User: What surface does this nanobody cover on its target, a VOC family protein from an Actinomycetes bacterium?

Target: MKLSTTQVWVRDQEEALSFWIDKVGFEVKEDVTIAELGNFRWLTVGPKGDDGTTIVLMAVPGQPVMDDATKSAVESLVAKGFATGLFFTTDDAQGEYDRLSAAGVEVLDKPMQQPYGLDFGFRDPSGNHYRVAQRSPIT

Starting nanobody: QVQLVESGGGLVQVGGSLRLSCVVSGSVTVLRRLGWYRQAPGKRREMVADIRRSGRTEYAGSVKGRFTISRDNAKKTSYLQMNNVKPEDTGVYYCRLESILDYWGQGTQVTVSS

Modelled complex:
Amino acid sequence: MKLSTTQVWVRDQEEALSFWIDKVGFEVKEDVTIAELGNFRWLTVGPKGDDGTTIVLMAVPGQPVMDDATKSAVESLVAKGFATGLFFTTDDAQGEYDRLSAAGVEVLDKPMQQPYGLDFGFRDPSGNHYRVAQRSPIT
Amino acid sequence: QVQLVESGGGLVQVGGSLRLSCVVSGSVTVLRRLGWYRQAPGKRREMVADIRRSGRTEYAGSVKGRFTISRDNAKKTSYLQMNNVKPEDTGVYYCRLESILDYWGQGTQVTVSS
């Protein structure tokens, strides 16, 4: 068993796609609409040229999958940044921070040295929270 | 409504060449991983080759150096170039699209004659 795709909830799939492609610099990995699942759009993104694990940009479903109260609760948690976060690694956290900041991404803090390395956070338009870390050897 | 249609199968002499094509159509705009599989009579379906969107390829050991997989993303098409074919290459060749669902073509027959 191998992890092939991780999921984030998004308020709007086109908004999320534009963010990941135009601001984060990822590329589309799959874009398939499945008529048998009520026109469910399977939309995934990931780093350019990378064949590894992808992120599915998933719309929060309505009935019959979620009732209205459950859907609203999920959307509220996403907007507050308490749903689910992803952790990325990089060889250059300062460079990633500078690039994302210049692109207008909501960065949460300047890169700060931690015991595990240099890291910072950012948010997407839906409110999801992400961390980017440049790992350091223990010294 | 995703469909995979293979073409280019047929009769080929030992040592000859054949090119298979697979066109993907329907509600798909970006394809991640395309593959070719084959099945000989009385045998299990086996992987022949696959190609990722990056262009990275993998081959079964029995076809490495003889077969080449390629793709045209604009045409949503994968190709299998079969060179120096052997009798063991006889079988039905299937195109595969790996997605959240597993999509297969109907297959095209390749027969290698001596």

Reply: It covers the target strand from V28 to I34, nearby W42, and a loop at D51. The binder's CDR1 pairs with that strand through backbone hydrogen bonds, CDR2 meets D51, and CDR3 reaches E30, I34 and W42. Numbering is sequential along each chain, with no antibody scheme. The structures and binding effects described here may be plausible, but all are computed rather than measured.

User: What does V30Y do to the binder?

Reply: V30 lies against target V28, K29, E30 and D31, pairing its backbone with D31. With tyrosine, computed binding drops sharply. No reliable bound arrangement emerges, but the ring may be too bulky to sit so near the strand.

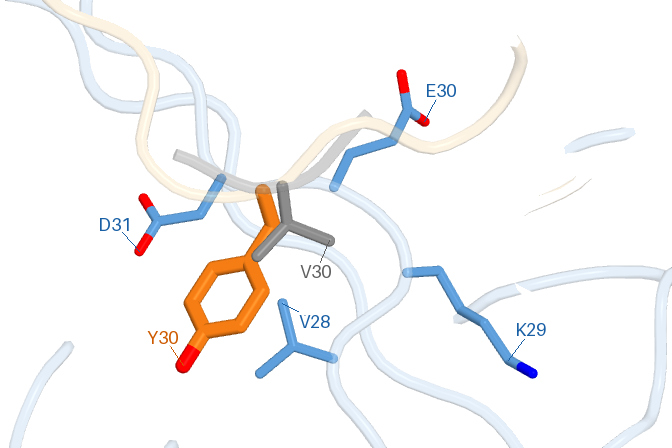
V30Y beside target V28 to D31, with the old side chain gray, the new one orange and target residues blue. In every panel, a dashed line is a polar contact in that particular model; the description keeps to bonds found in a majority of the models.

User: And I100P?

Reply: I100, in CDR3, rests on target W42. Proline is predicted to be harmful. Its placement is uncertain; it may bend the loop or give up hydrophobic contact.

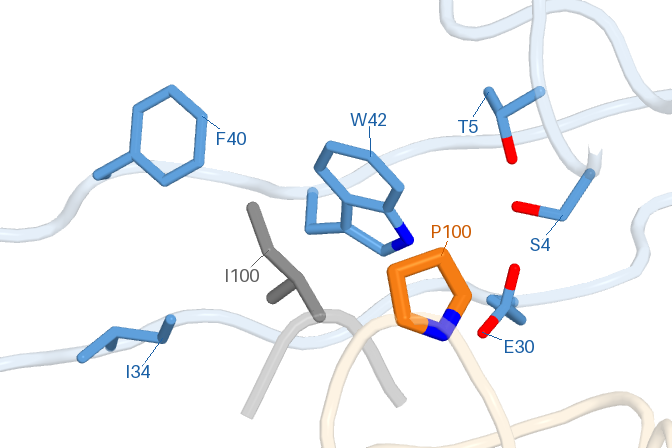
I100P near target I34, F40 and W42.

User: What about R52N with I100V?

Reply: R52, in CDR2, leans on target D51, and I100 on W42. The pair is computed to be very unfavorable. The complex is too uncertain to read contacts from, and either shortened side chain could be responsible.

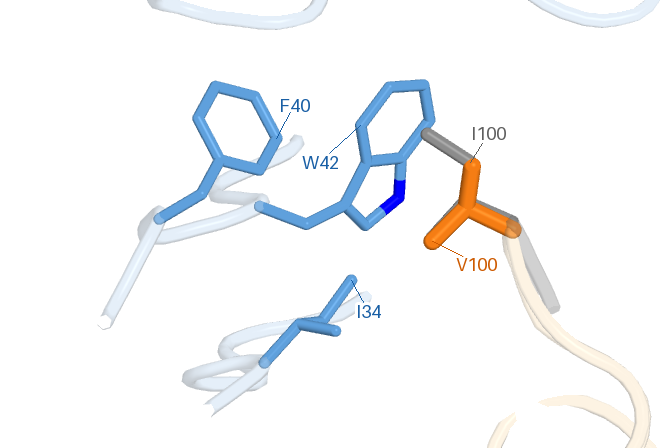
I100V with target I34, F40 and W42.

User: How do R32G and T57A fare?

Reply: R32, in CDR1, contacts target E30 and hydrogen-bonds to the backbone of target G52; T57, in CDR2, has no lasting contact. Computed binding goes up, making this the working design. G32 only grazes target K29 and E30, and A57 stays off the interface. Binder T29 trades a hydrogen bond for packing against D31, while V30 loses its contact with K29. Glycine may let CDR1 settle more comfortably, though neither change is isolated.

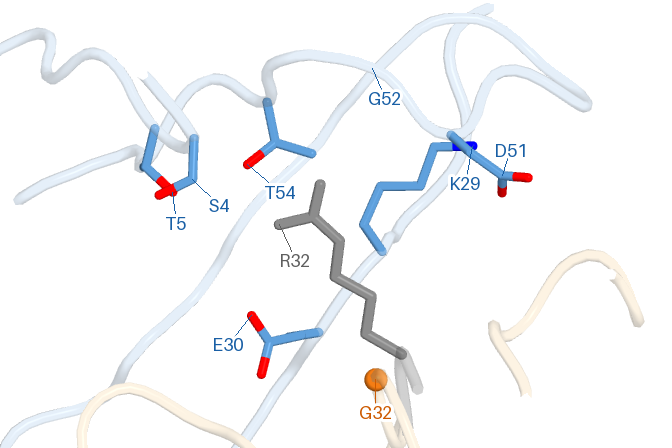
R32G near target K29, E30 and G52.

User: From there, what about L34M with S54G?

Reply: Binder L34, in CDR1, has no steady partner on the target, whereas S54, in CDR2, hydrogen-bonds to D51. This step is expected to reduce affinity. Neither new residue holds a target contact, so the lost serine bond is a plausible cause.

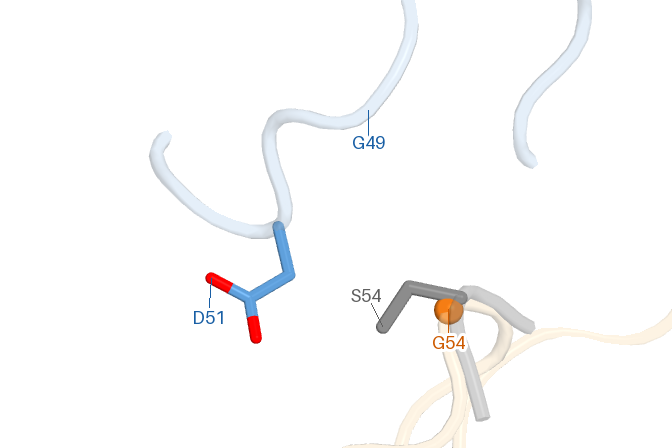
S54G beside target G49 and D51.

User: And S54G with L31I instead?

Reply: L31, in CDR1, brushes target K29, and S54 has its bond to D51. Computed binding goes down. I31 brushes K29 just as lightly, and G54 again loses the bond. That shared loss suggests the serine hydroxyl is a useful partner for the target's carboxylate.

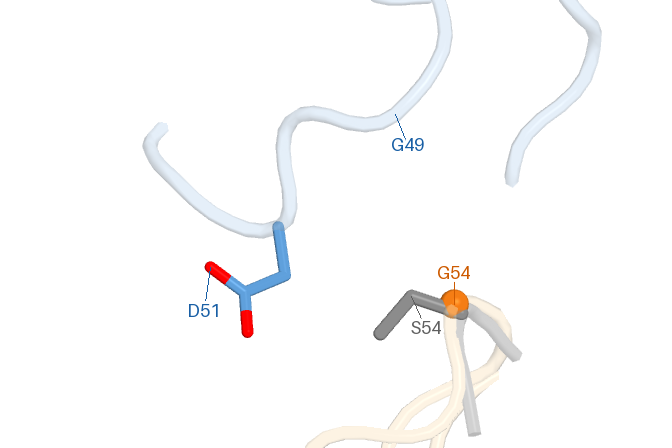
S54G with target G49 and D51.

User: What happens with R52K and S54R?

Reply: In the working design, R52 lies against target D51 and hydrogen-bonds to its backbone, while S54 also bonds to D51. The combination is predicted to be very harmful. K52 keeps the packing without the backbone bond, and R54 instead touches target G49 and forms a salt bridge with E27. Apparently the new bridge cannot replace the hydrogen bonds around D51.

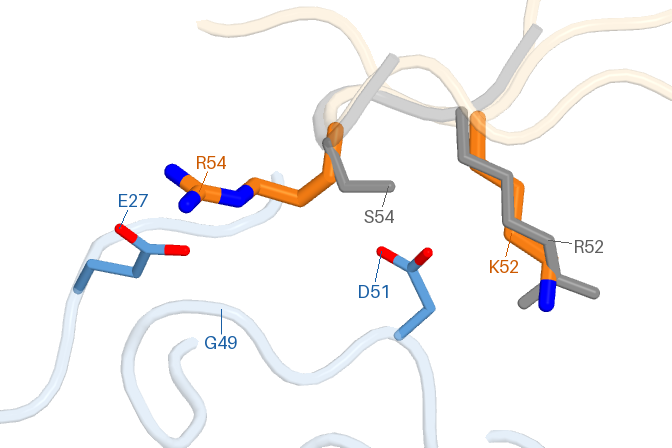
S54R and R52K near target E27, G49 and D51.

User: How about S27G with L31I?

Reply: S27, in CDR1, sits against target T33, with backbone pairing and a further hydrogen bond; L31 skims K29. This step is computed to be favorable, and both changes join the working design. G27 keeps only the backbone pairing, and I31 still skims K29. The contacts don't explain the gain. Glycine's flexibility might ease the pairing, or isoleucine might help shape the loop.

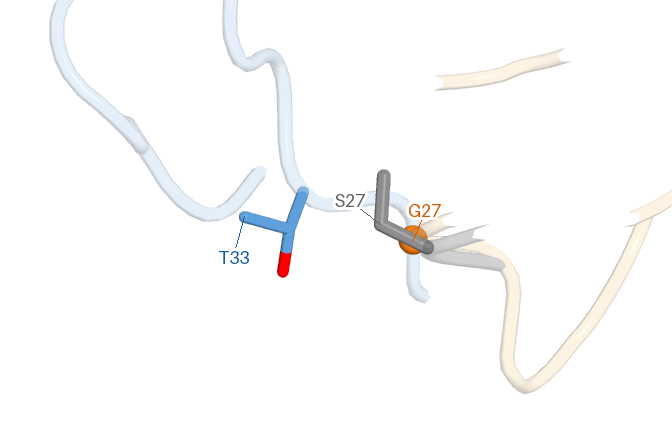
S27G beside target T33.

User: What does V30D do?

Reply: V30 now nestles against target V28, E30 and D31, still paired with the D31 backbone. Aspartate is expected to reduce affinity greatly. It retains those contacts but puts a negative charge near D31, so repulsion and the cost of shedding water are likely reasons. Elsewhere, binder R53 gains a bond to the backbone of target V28, and binder L101 loses contact with E36.

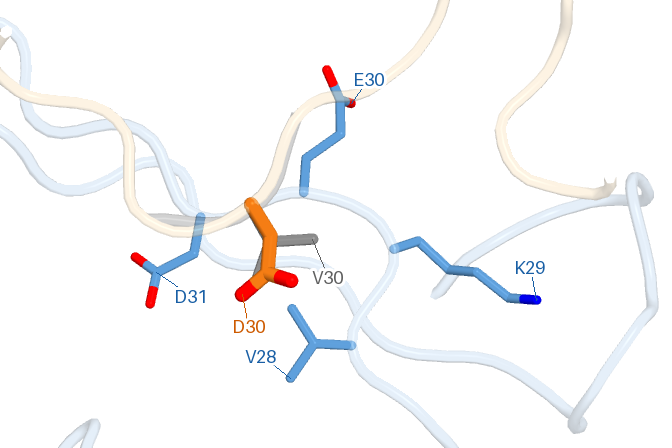
V30D against target V28, K29, E30 and D31.

User: And G27M with R53T?

Reply: G27 pairs with the backbone of target T33, while R53, in CDR2, hardly reaches target V28 and K29. Computed binding falls steeply. M27 rests on target V32 without the T33 pairing, binder T53 bonds to the K29 backbone, and L101 loses E36. Disrupted strand pairing may be the cost, although R53T could contribute.

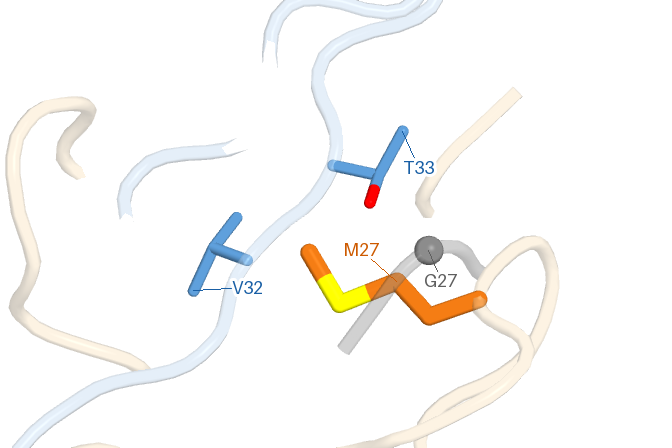
G27M near target V32 and T33.

User: What about L34M alone?

Reply: L34 makes no persistent target contact. The change is predicted to be harmless, with no real gain, so leucine stays. M34 also sits off the interface. This points further toward S54G as the problem when the two were combined.

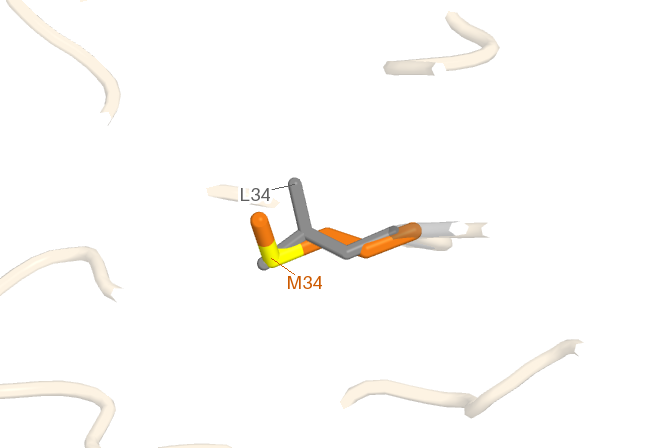
L34M, with no target residue close enough to draw.

User: What does I100Y do?

Reply: I100 now touches target I34 and W42. Tyrosine is expected to enhance affinity and enters the working design. It keeps both contacts and adds target L37 and F40. The broad aromatic ring probably covers this hydrophobic patch more fully than isoleucine, proline or valine can.

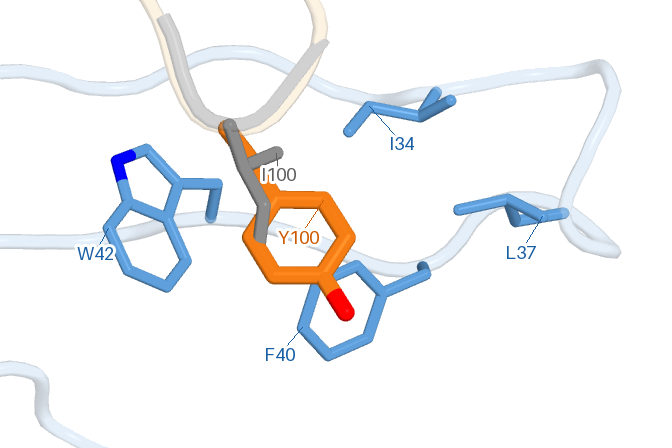
I100Y with target I34, L37, F40 and W42.

User: How do G32S and R56I fare together?

Reply: Binder G32 grazes target K29 and E30, and R56, in CDR2, forms a salt bridge with D51. The pair is computed to be unfavorable. S32 presses on E30, I56 scarcely reaches D51, and binder R52 picks up a salt bridge there. Either reduced CDR1 flexibility or the loss of arginine could account for the result.

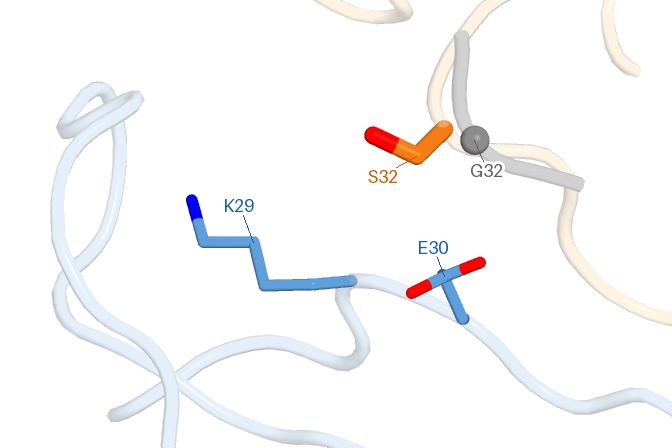
G32S beside target K29 and E30.

User: And T29N?

Reply: T29, in CDR1, lies against target D31 and pairs with its backbone. Computed binding is essentially unchanged, so threonine stays. N29 keeps those contacts and adds a hydrogen bond to D31, which may merely replace one with water.

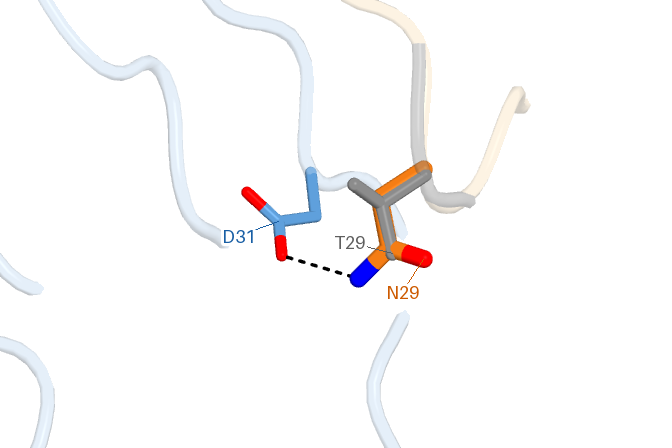
T29N beside target D31.

User: What about R56K?

Reply: R56 has its salt bridge to target D51. Lysine is predicted to be harmless, though it isn't adopted. K56 makes only glancing contact with D51, suggesting that the bridge adds little or that a nearby positive charge suffices.

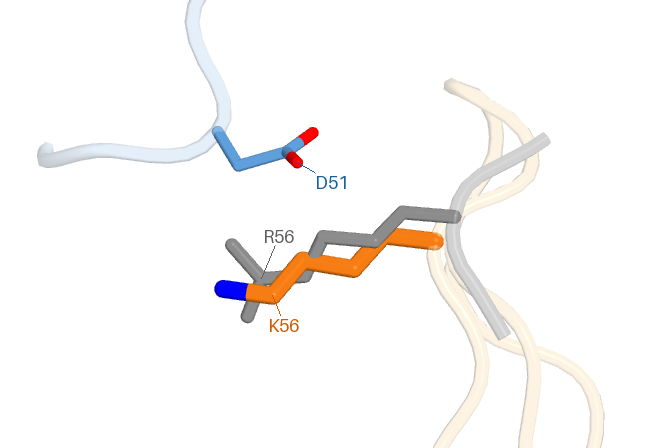
R56K near target D51.

User: And removing that charge with R56L?

Reply: The same bridge from R56 to target D51 is at stake. Computed binding holds about level, and the working design keeps arginine. L56 hardly meets D51, so even the charge seems dispensable. That makes G32S the likelier cause of the earlier predicted loss, although isoleucine at 56 is never tried alone.

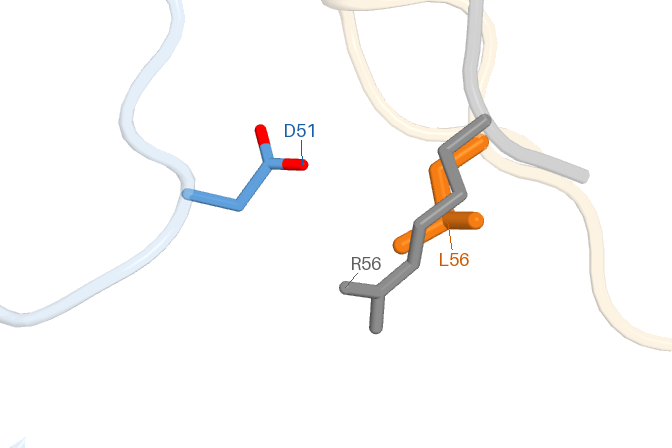
R56L near target D51.

User: What happens with V30K and R52D?

Reply: V30 contacts target V28, E30 and D31, and R52 holds D51 through packing and a bond to its backbone. Together the changes are expected to reduce affinity severely. K30 keeps its backbone pairing but no longer packs against D31, binder D52 brings a like charge near target D51, and binder R53 settles against K29. Repulsion and a poorer fit on the strand may both contribute.

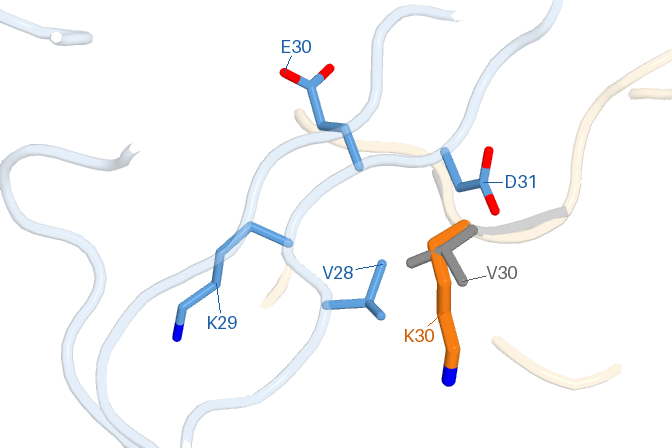
V30K beside target V28, K29, E30 and D31.

User: How about G32A with Y100E?

Reply: G32 lightly touches target K29 and E30, while Y100 covers I34, L37, F40 and W42. This step is computed to be strongly unfavorable. A32 pairs with the K29 backbone and rests on E30. E100 bonds to target S4 but keeps only W42 from the patch, while binder L101 gains contact with target V32 and W42. A carboxylate probably suits this nonpolar surface poorly, though alanine may share the blame.

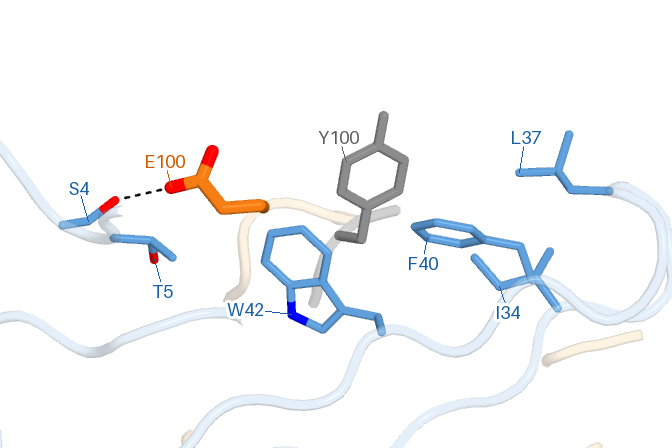
Y100E near target S4, I34, L37, F40 and W42.

User: Which design comes out best overall?

Reply: The one carrying S27G, L31I, R32G, T57A and I100Y: QVQLVESGGGLVQVGGSLRLSCVVSGGVTVIGRLGWYRQAPGKRREMVADIRRSGRAEYAGSVKGRFTISRDNAKKTSYLQMNNVKPEDTGVYYCRLESYLDYWGQGTQVTVSS

Its predicted binding is far better than the starting nanobody's, with moderate confidence in the modelled interface.

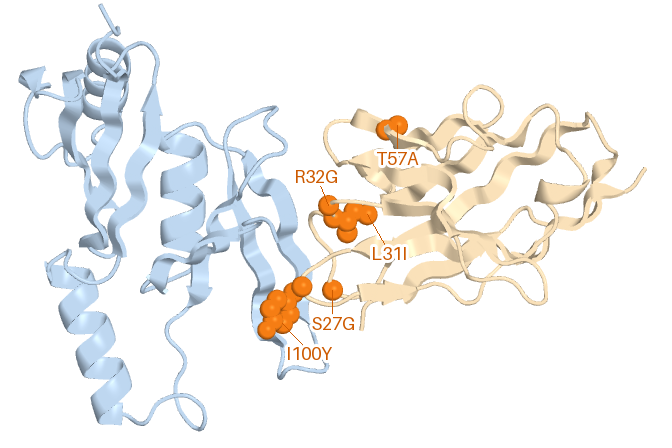
The whole final complex, with the target pale blue, the binder pale orange and side chains that differ from the start as orange spheres.

User: So what does this target want from a binder?

Reply: The predictions favor a CDR1 that pairs its backbone with the target strand, binder 27 with T33 and binder 29 and 30 with D31, while binder V28 rests on target V32. At 30 they prefer compact, nonpolar valine. Glycines at 27 and 32 accompany predicted gains, though neither is isolated.

In CDR2, they favor R52 and S54 as hydrogen-bond donors to target D51, while 56 tolerates lysine or leucine. In CDR3, aromatic tyrosine at 100 gives the clearest individual gain, spanning target I34, L37, F40 and W42, flanked by binder S99 bonding to E30 and L101 touching I34.

They argue against bulk or charge at 30, acidic side chains beside target D31 or D51, proline or probably glutamate at 100, and giving up the T33 pairing or the D51 hydrogen bonds for new contacts elsewhere.